The target is a bacterial peptidyl-prolyl cis-trans isomerase.

Target sequence: MPKQAILHTNRGAITVDLFPDHAPETVANFTGLATGEKSYDDGRGRSGPFYDGLVFHRIIDGFMIQGGCPTGTGTGGPGYTFKDEPHPELTFDKPYLLAMANAGPGTNGSQFFITVGKTPWLNFKHTIFGEVADQAGREIVDAIGKAPTGPGDRPLEDVVIERLEVVDN

Starting minibinder: MTDEQYERIRKSGVFDSEEDKELFLRYAQEPGGVLPPEAQELLKRNPEAFELLIEIRAEMYGKEPEEMRRWFEEFL

This is the structural model for those sequences.
Amino acid sequence: MPKQAILHTNRGAITVDLFPDHAPETVANFTGLATGEKSYDDGRGRSGPFYDGLVFHRIIDGFMIQGGCPTGTGTGGPGYTFKDEPHPELTFDKPYLLAMANAGPGTNGSQFFITVGKTPWLNFKHTIFGEVADQAGREIVDAIGKAPTGPGDRPLEDVVIERLEVVDN
Amino acid sequence: MTDEQYERIRKSGVFDSEEDKELFLRYAQEPGGVLPPEAQELLKRNPEAFELLIEIRAEMYGKEPEEMRRWFEEFL
């Protein structure tokens, strides 16, 4: 069974399928941060489940929703970076893909995004490591993608990942 | 991005319009930088803005500018 995660948000639960065979280190990083099993230094003295309480801090309608920054500003991460894991079979040819945000080669940390449209200019620049698993989750992602935003594409009302659950099989 | 990097963008003189400058800043200010399509179009048509982005991102992450440039060229 492929691994899954559930983002329990204040706007509903988003179930994602993970791609450990395509992006093994990325999935291990994401799930390890989610459970608190992976050590990190977020500059805030936290420990335990990394994503619990974090927000989708950057939302661009028709493009993607982005979260996983421990400070909620887009500047934070887990205190380390790691390599890109692009895969020839995985392209941004459909919406609702789960991928790592970055600022250039090998700058993956904790931040991720979920697409709400096709984004082929991102092909092979961001590690795709999952996708939204069902229609209920896709509808929630769409609704988040249309949330009103202010400066920096920040939602006017916080969209909070209250708990990020890893589903083992 | 630091205040000094922000001022470098604002003072650069490389943009064709204030609209282009604001679009660039909107993208460049977000350090987790997922490139939106209108910013991609800007970088395609303005090589000086592209080089400015490369310099700033290389500084932010301690990467060599040439490695950063090669990576970003594939978006264009």

All structures and binding outcomes here are computed predictions, not measurements.

## Round 1: P31I, V34L, P36S

Relative to the starting design, P31I, V34L and P36S together are predicted to strongly favor complex formation. All three sit in one binder loop. Pro31 rests against target Thr75, whereas Ile31 contacts target Ala101, Asn102 and Gln111 and hydrogen-bonds through its backbone to Gln66 and Gly74. Replacing proline frees a backbone NH, which may help.

Leu34 loses the contacts Val34 makes with the target's hydrophobic pocket, although binder Leu35 now reaches Phe63 and Phe113 there. Ser36 only grazes target Phe63, on which Pro36 leans. No single change can be credited, and all three enter the reference, the best design so far.

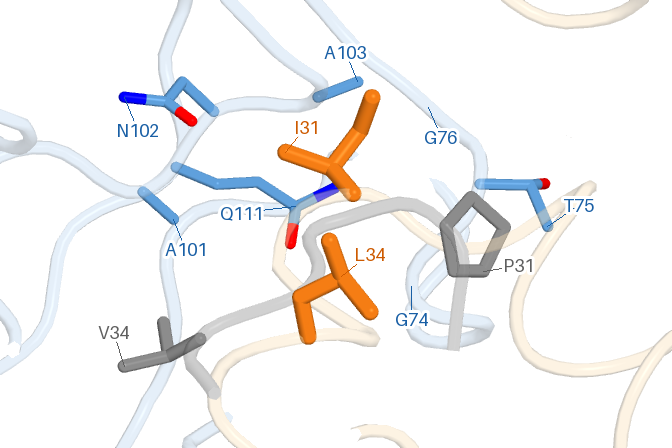
P31I and V34L near target Gly74, Thr75, Ala101 and Asn102, with old side chains gray, new ones orange and target residues blue. Throughout, dashed lines are the polar contacts of just the one model drawn; the text counts only contacts that most of the models share.

## Round 2: E30S

For the E30S variant, predicted binding deteriorates. In the binder loop, Glu30 lies against target Gly74, while Ser30 hydrogen-bonds to that residue's backbone. The bond may not make up for losing the longer, charged side chain. Glu30 stays.

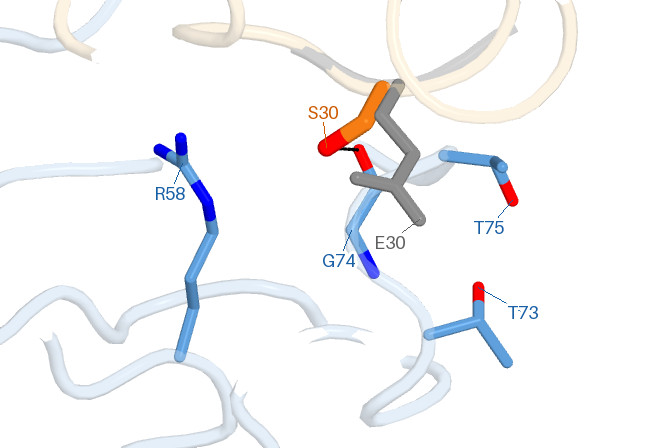
E30S beside target Arg58, Thr73, Gly74 and Thr75.

## Round 3: L34V, W71F, F75M

Checked L34V, W71F and F75M in silico; the set looks like an upgrade. Leu34 has no stable contact, but the restored Val34 nestles among target Phe63, Ala101, Phe113, Leu122 and His126, its backbone hydrogen-bonded to Arg58. Compact valine plausibly fits this pocket better. Binder Ile31 also shifts, gaining a backbone bond to target Ala103.

In binder helix 5, Phe71 keeps tryptophan's packing against target Gly104, Pro105 and Lys125 but loses Asn102 and a hydrogen bond to Lys125. Met75, like Phe75, touches that lysine. All three changes carry forward, their separate effects unknown.

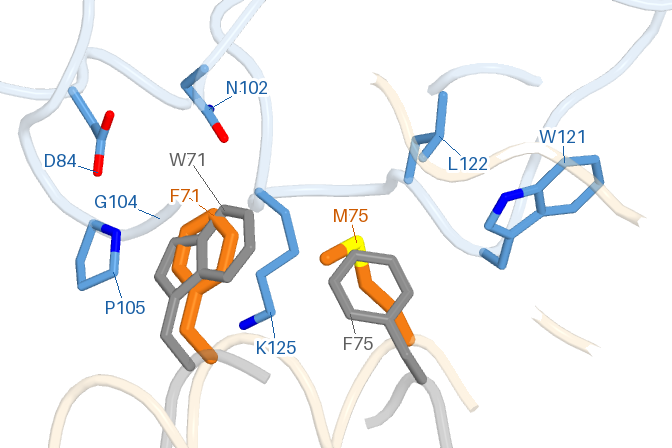
W71F and F75M with target Gly104, Pro105, Leu122 and Lys125.

## Round 4: V34L, K63S, F71Q

With V34L, K63S and F71Q, modelled binding weakens sharply. In the reference, Val34 fills the pocket, loop residue Lys63 hydrogen-bonds to the backbone of target Pro105, and Phe71 covers the same proline. The variant cannot be placed reliably, so its contacts are unknown. Leu34 also appears in the large gain of round 1, which cautions against blaming it alone. The reference stands.

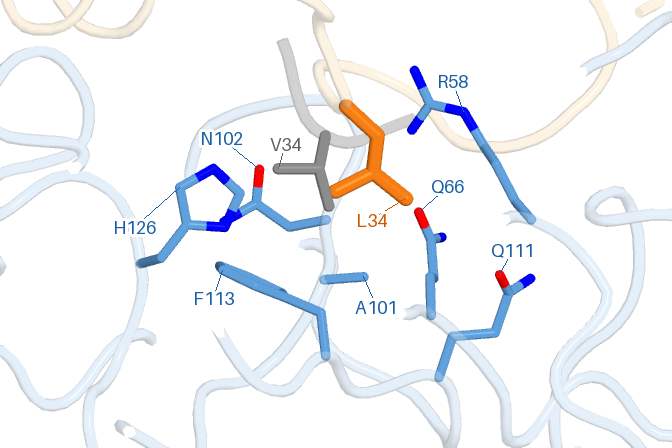
V34L, with the variant overlaid on the reference pose, near target Arg58, Ala101, Phe113 and His126.

## Round 5: K63Y

Relative to the reference, K63Y seems to leave predicted complex formation unaffected. Tyr63 keeps lysine's hydrogen bond to the backbone of target Pro105 and adds packing there. Meanwhile binder Glu67 leaves that proline and binder Gly33 loses its backbone bond to target Asn102, so gains and losses may cancel. Lys63 is retained.

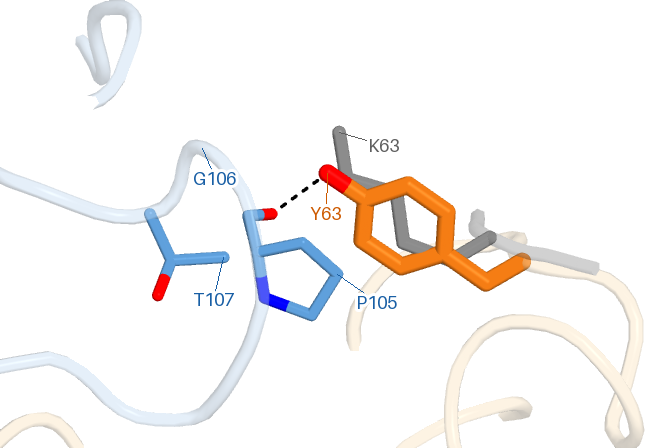
K63Y next to target Pro105, Gly106 and Thr107.

## Round 6: G32P, E74D, M75S

For the G32P, E74D and M75S variant, computed binding deteriorates greatly. In the binder loop, Pro32 keeps glycine's backbone bond to target Gln66 and adds contacts with Ala101, Asn102 and Gln111. However, binder Ile31 loses target Thr75 and Ala103, suggesting that the rigid ring displaces its neighbor.

In helix 5, Asp74 keeps the salt bridge to target Lys125 without glutamate's packing, and Ser75 trades that lysine for a hydrogen bond to the backbone of target Trp121. Uncovering the lysine's hydrocarbon stem could also be costly. None is kept.

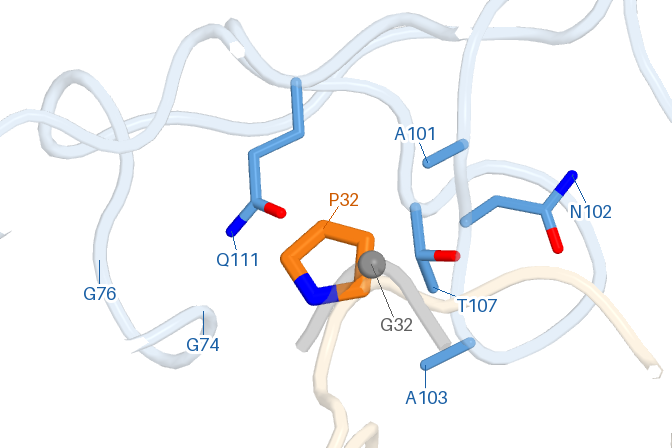
G32P among target Gly74, Ala101, Asn102, Ala103 and Gln111.

## Round 7: K11R

Checked K11R computationally; it looks like a wash. Neither lysine nor arginine at this position in binder helix 1 makes lasting contact with the target, and the charge is conserved. The reference keeps Lys11.

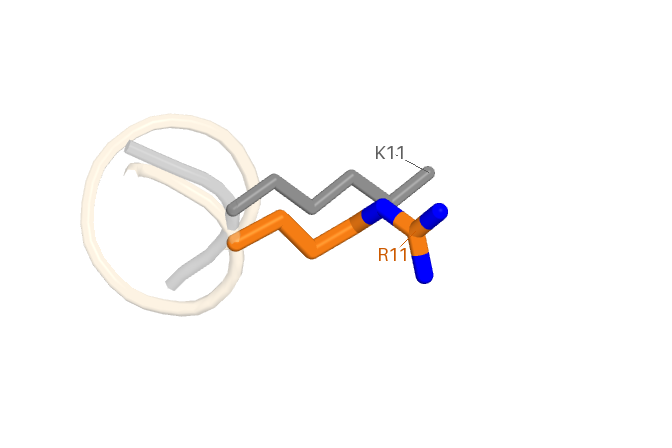
K11R, with no target residue near enough to draw.

## Round 8: A39M

With A39M, predicted binding improves. Neither Ala39 nor Met39, in binder helix 3, touches the target consistently, so the contacts do not explain the gain. Methionine might steady the binder just beyond its binding loop, but that is conjecture. Met39 joins the reference.

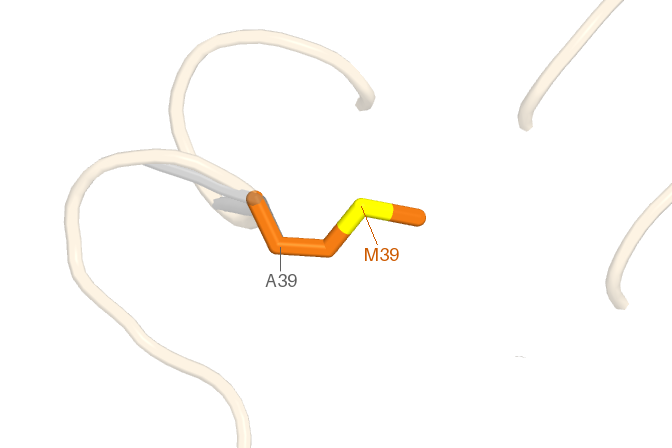
A39M, with no target residue within drawing range.

## Round 9: I31P, V34D, M75I

Relative to the reference, I31P, V34D and M75I are predicted to disfavor complex formation. Pro31 lacks isoleucine's backbone bonds to target Gly74 and Ala103, bonding to Gln66 instead. Asp34 abandons the pocket and just brushes target Asn102, consistent with the cost of burying a charge among nonpolar residues. Ile75 keeps target Lys125 but loses Leu122, which Met75 reaches in the current reference. Any of these could contribute, and all are dropped.

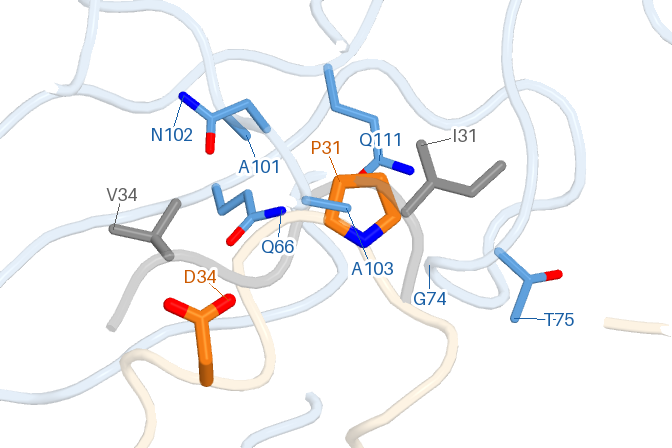
I31P and V34D near target Gln66, Gly74, Asn102 and Ala103.

## Round 10: V34P, Q40E, F71W

For the V34P, Q40E and F71W variant, binding is expected to deteriorate markedly. Pro34 stays in the pocket and gains target Met64, but misses valine's contacts with Ala101 and His126. Nearby, binder Ile31 and Gly32 lose their bonds to target Ala103 and Gln66.

In helix 3, Glu40 scarcely reaches target Trp121, against which Gln40 rests. Trp71 keeps phenylalanine's contacts and adds target Asn102. A distorted loop and looser packing on the target tryptophan are possible causes. The reference is unchanged.

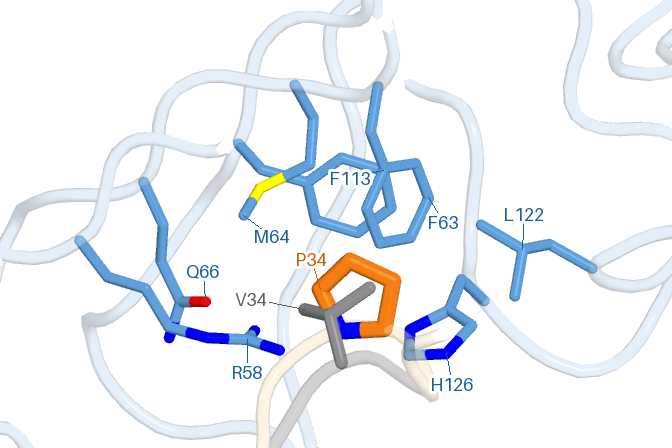
V34P with target Arg58, Phe63, Met64, Phe113 and His126.

## Round 11: Q40L

Checked Q40L in silico; it looks about even. Leu40 lies against target Trp121 just as Gln40 does, suggesting that this helix 3 position has no need for the amide group. Gln40 stays.

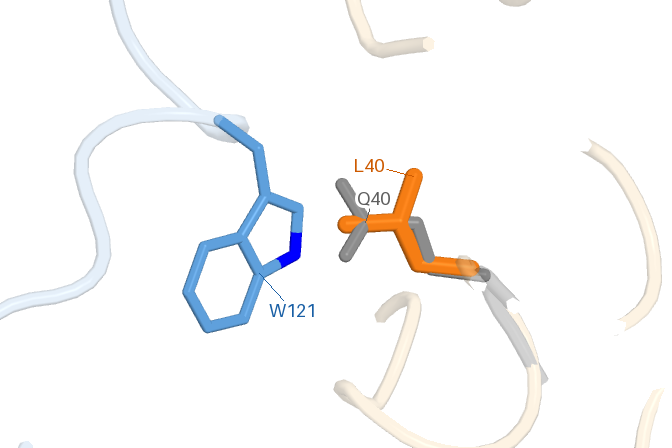
Q40L beside target Trp121.

## Round 12: R57P, K63Y, E67D

With R57P, K63Y and E67D, computed binding weakens severely. In the reference, Arg57 touches target Ala103 and hydrogen-bonds to its backbone, while Lys63 and Glu67 engage target Pro105. The variant has no dependable binding geometry to compare. Because K63Y alone is neutral in round 5, suspicion falls on proline disrupting binder helix 4, or on the shorter Asp67 in helix 5. The set is discarded.

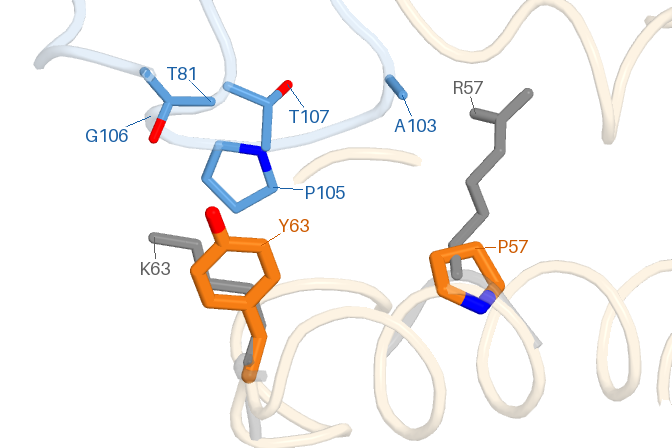
K63Y and R57P, with the variant overlaid on the reference pose, near target Ala103, Pro105 and Thr107.

## Round 13: E30A, L35N, F71S

Relative to the reference, E30A, L35N and F71S seem to strongly disfavor the modelled complex. Ala30 still touches target Gly74. Farther along the loop, Asn35 meets target Phe63 but gives up leucine's packing and backbone bond with Trp121. Ser71 keeps target Pro105 and gains a backbone bond to Lys125, yet loses phenylalanine's packing against Gly104 and Lys125. Reduced nonpolar coverage at both sites is a plausible cause. Nothing carries forward.

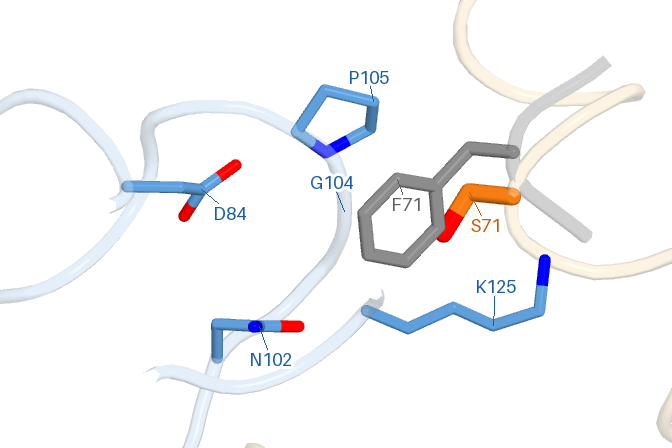
F71S facing target Gly104, Pro105 and Lys125.

## Round 14: M68F

For the M68F variant, predicted binding persists about unchanged. From binder helix 5, both Met68 and Phe68 cover target Gly104 and Pro105, a patch that apparently accepts either a flexible or an aromatic nonpolar group. Met68 remains.

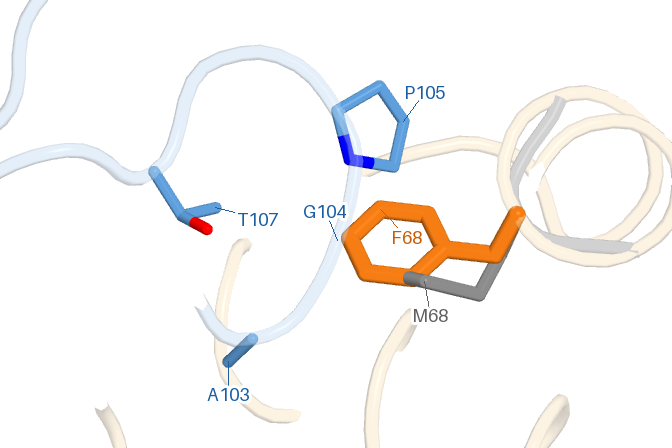
M68F alongside target Ala103, Gly104 and Pro105.

## Round 15: I31H, P37W, M75D

Checked I31H, P37W and M75D computationally; the set looks like a major downgrade. His31 preserves isoleucine's backbone bonds but loses target Gly76. In binder helix 3, Trp37 keeps target Trp121 without proline's contact with Phe63. Asp75 holds neither target Leu122 nor Lys125, and binder Glu74 stops packing against that lysine. Lost packing may explain the result, though no change is isolated. The reference stands.

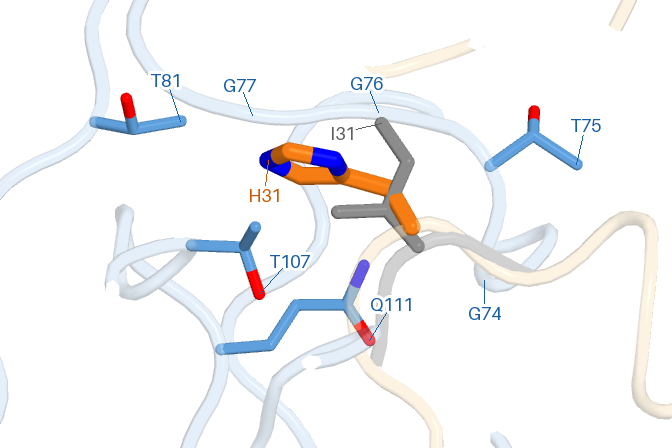
I31H near target Gly74, Thr75 and Gly76.

## Round 16: L35A, Y61F, E67D

With L35A, Y61F and E67D, predicted binding weakens greatly. Ala35 loses leucine's backbone bond to target Trp121 and only skims it, while binder Ile31 slips off target Thr75 and Gly76. Asp67 hardly reaches target Pro105, which Glu67 contacts. In helix 4, Phe61 keeps tyrosine's contacts with target Ala103 and Thr107, so the shortening at 35 and 67 seems the likelier cause. None is adopted.

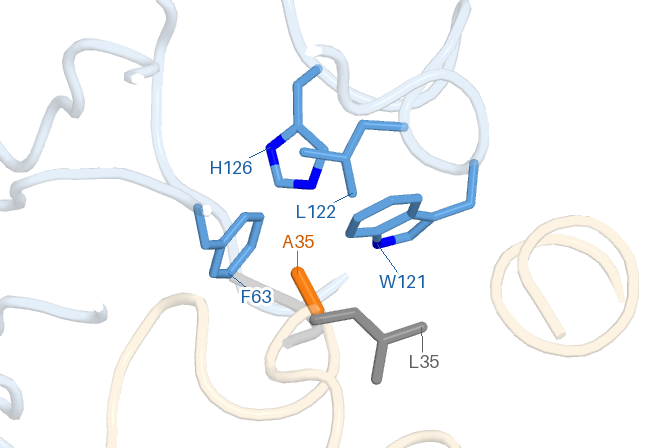
L35A with target Phe63, Trp121, Leu122 and His126.

## Final design

The best design is the round 8 variant, predicted to bind far better than the start. It carries P31I, P36S, A39M, W71F and F75M, with Val34 restored.

Final sequence: MTDEQYERIRKSGVFDSEEDKELFLRYAQEIGGVLSPEMQELLKRNPEAFELLIEIRAEMYGKEPEEMRRFFEEML

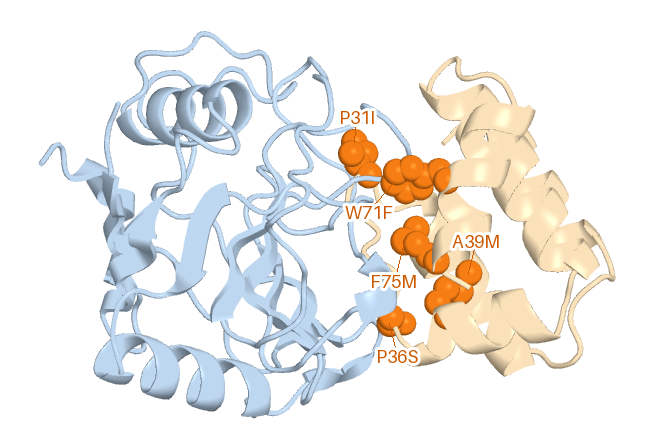
The final complex, with the target pale blue, the binder pale orange and side chains that differ from the start as orange spheres.

## What this target wants

The predictions favor a binder loop that offers both backbone hydrogen bonds and well-fitted nonpolar side chains. The backbone of binder Ile31, Gly32 and Gly33 pairs with target Gly74, Ala103, Gln66 and Asn102. Compact Val34 bonds to target Arg58 and fills the pocket around Phe63 and Phe113. Binder Leu35, Pro37 and either glutamine or leucine at 40 cover target Trp121. Single changes favor glutamate over serine at binder position 30, and methionine over alanine at 39.

Binder helices 4 and 5 supply the second surface. Arg57 and Tyr61 meet target Ala103, while methionine or phenylalanine at 68 and an aromatic ring at 71 cover target Gly104 and Pro105. The long side chains of binder Glu74 and Met75 lie against target Lys125, with glutamate adding a salt bridge.

The predictions disfavor variants with proline at binder positions 31, 32, 34 or 57, aspartate at 34, small or polar residues at 35, 71 or 75, and shortened acids at 67 or 74. These cautions come from combined changes, so each is an inference about its own position.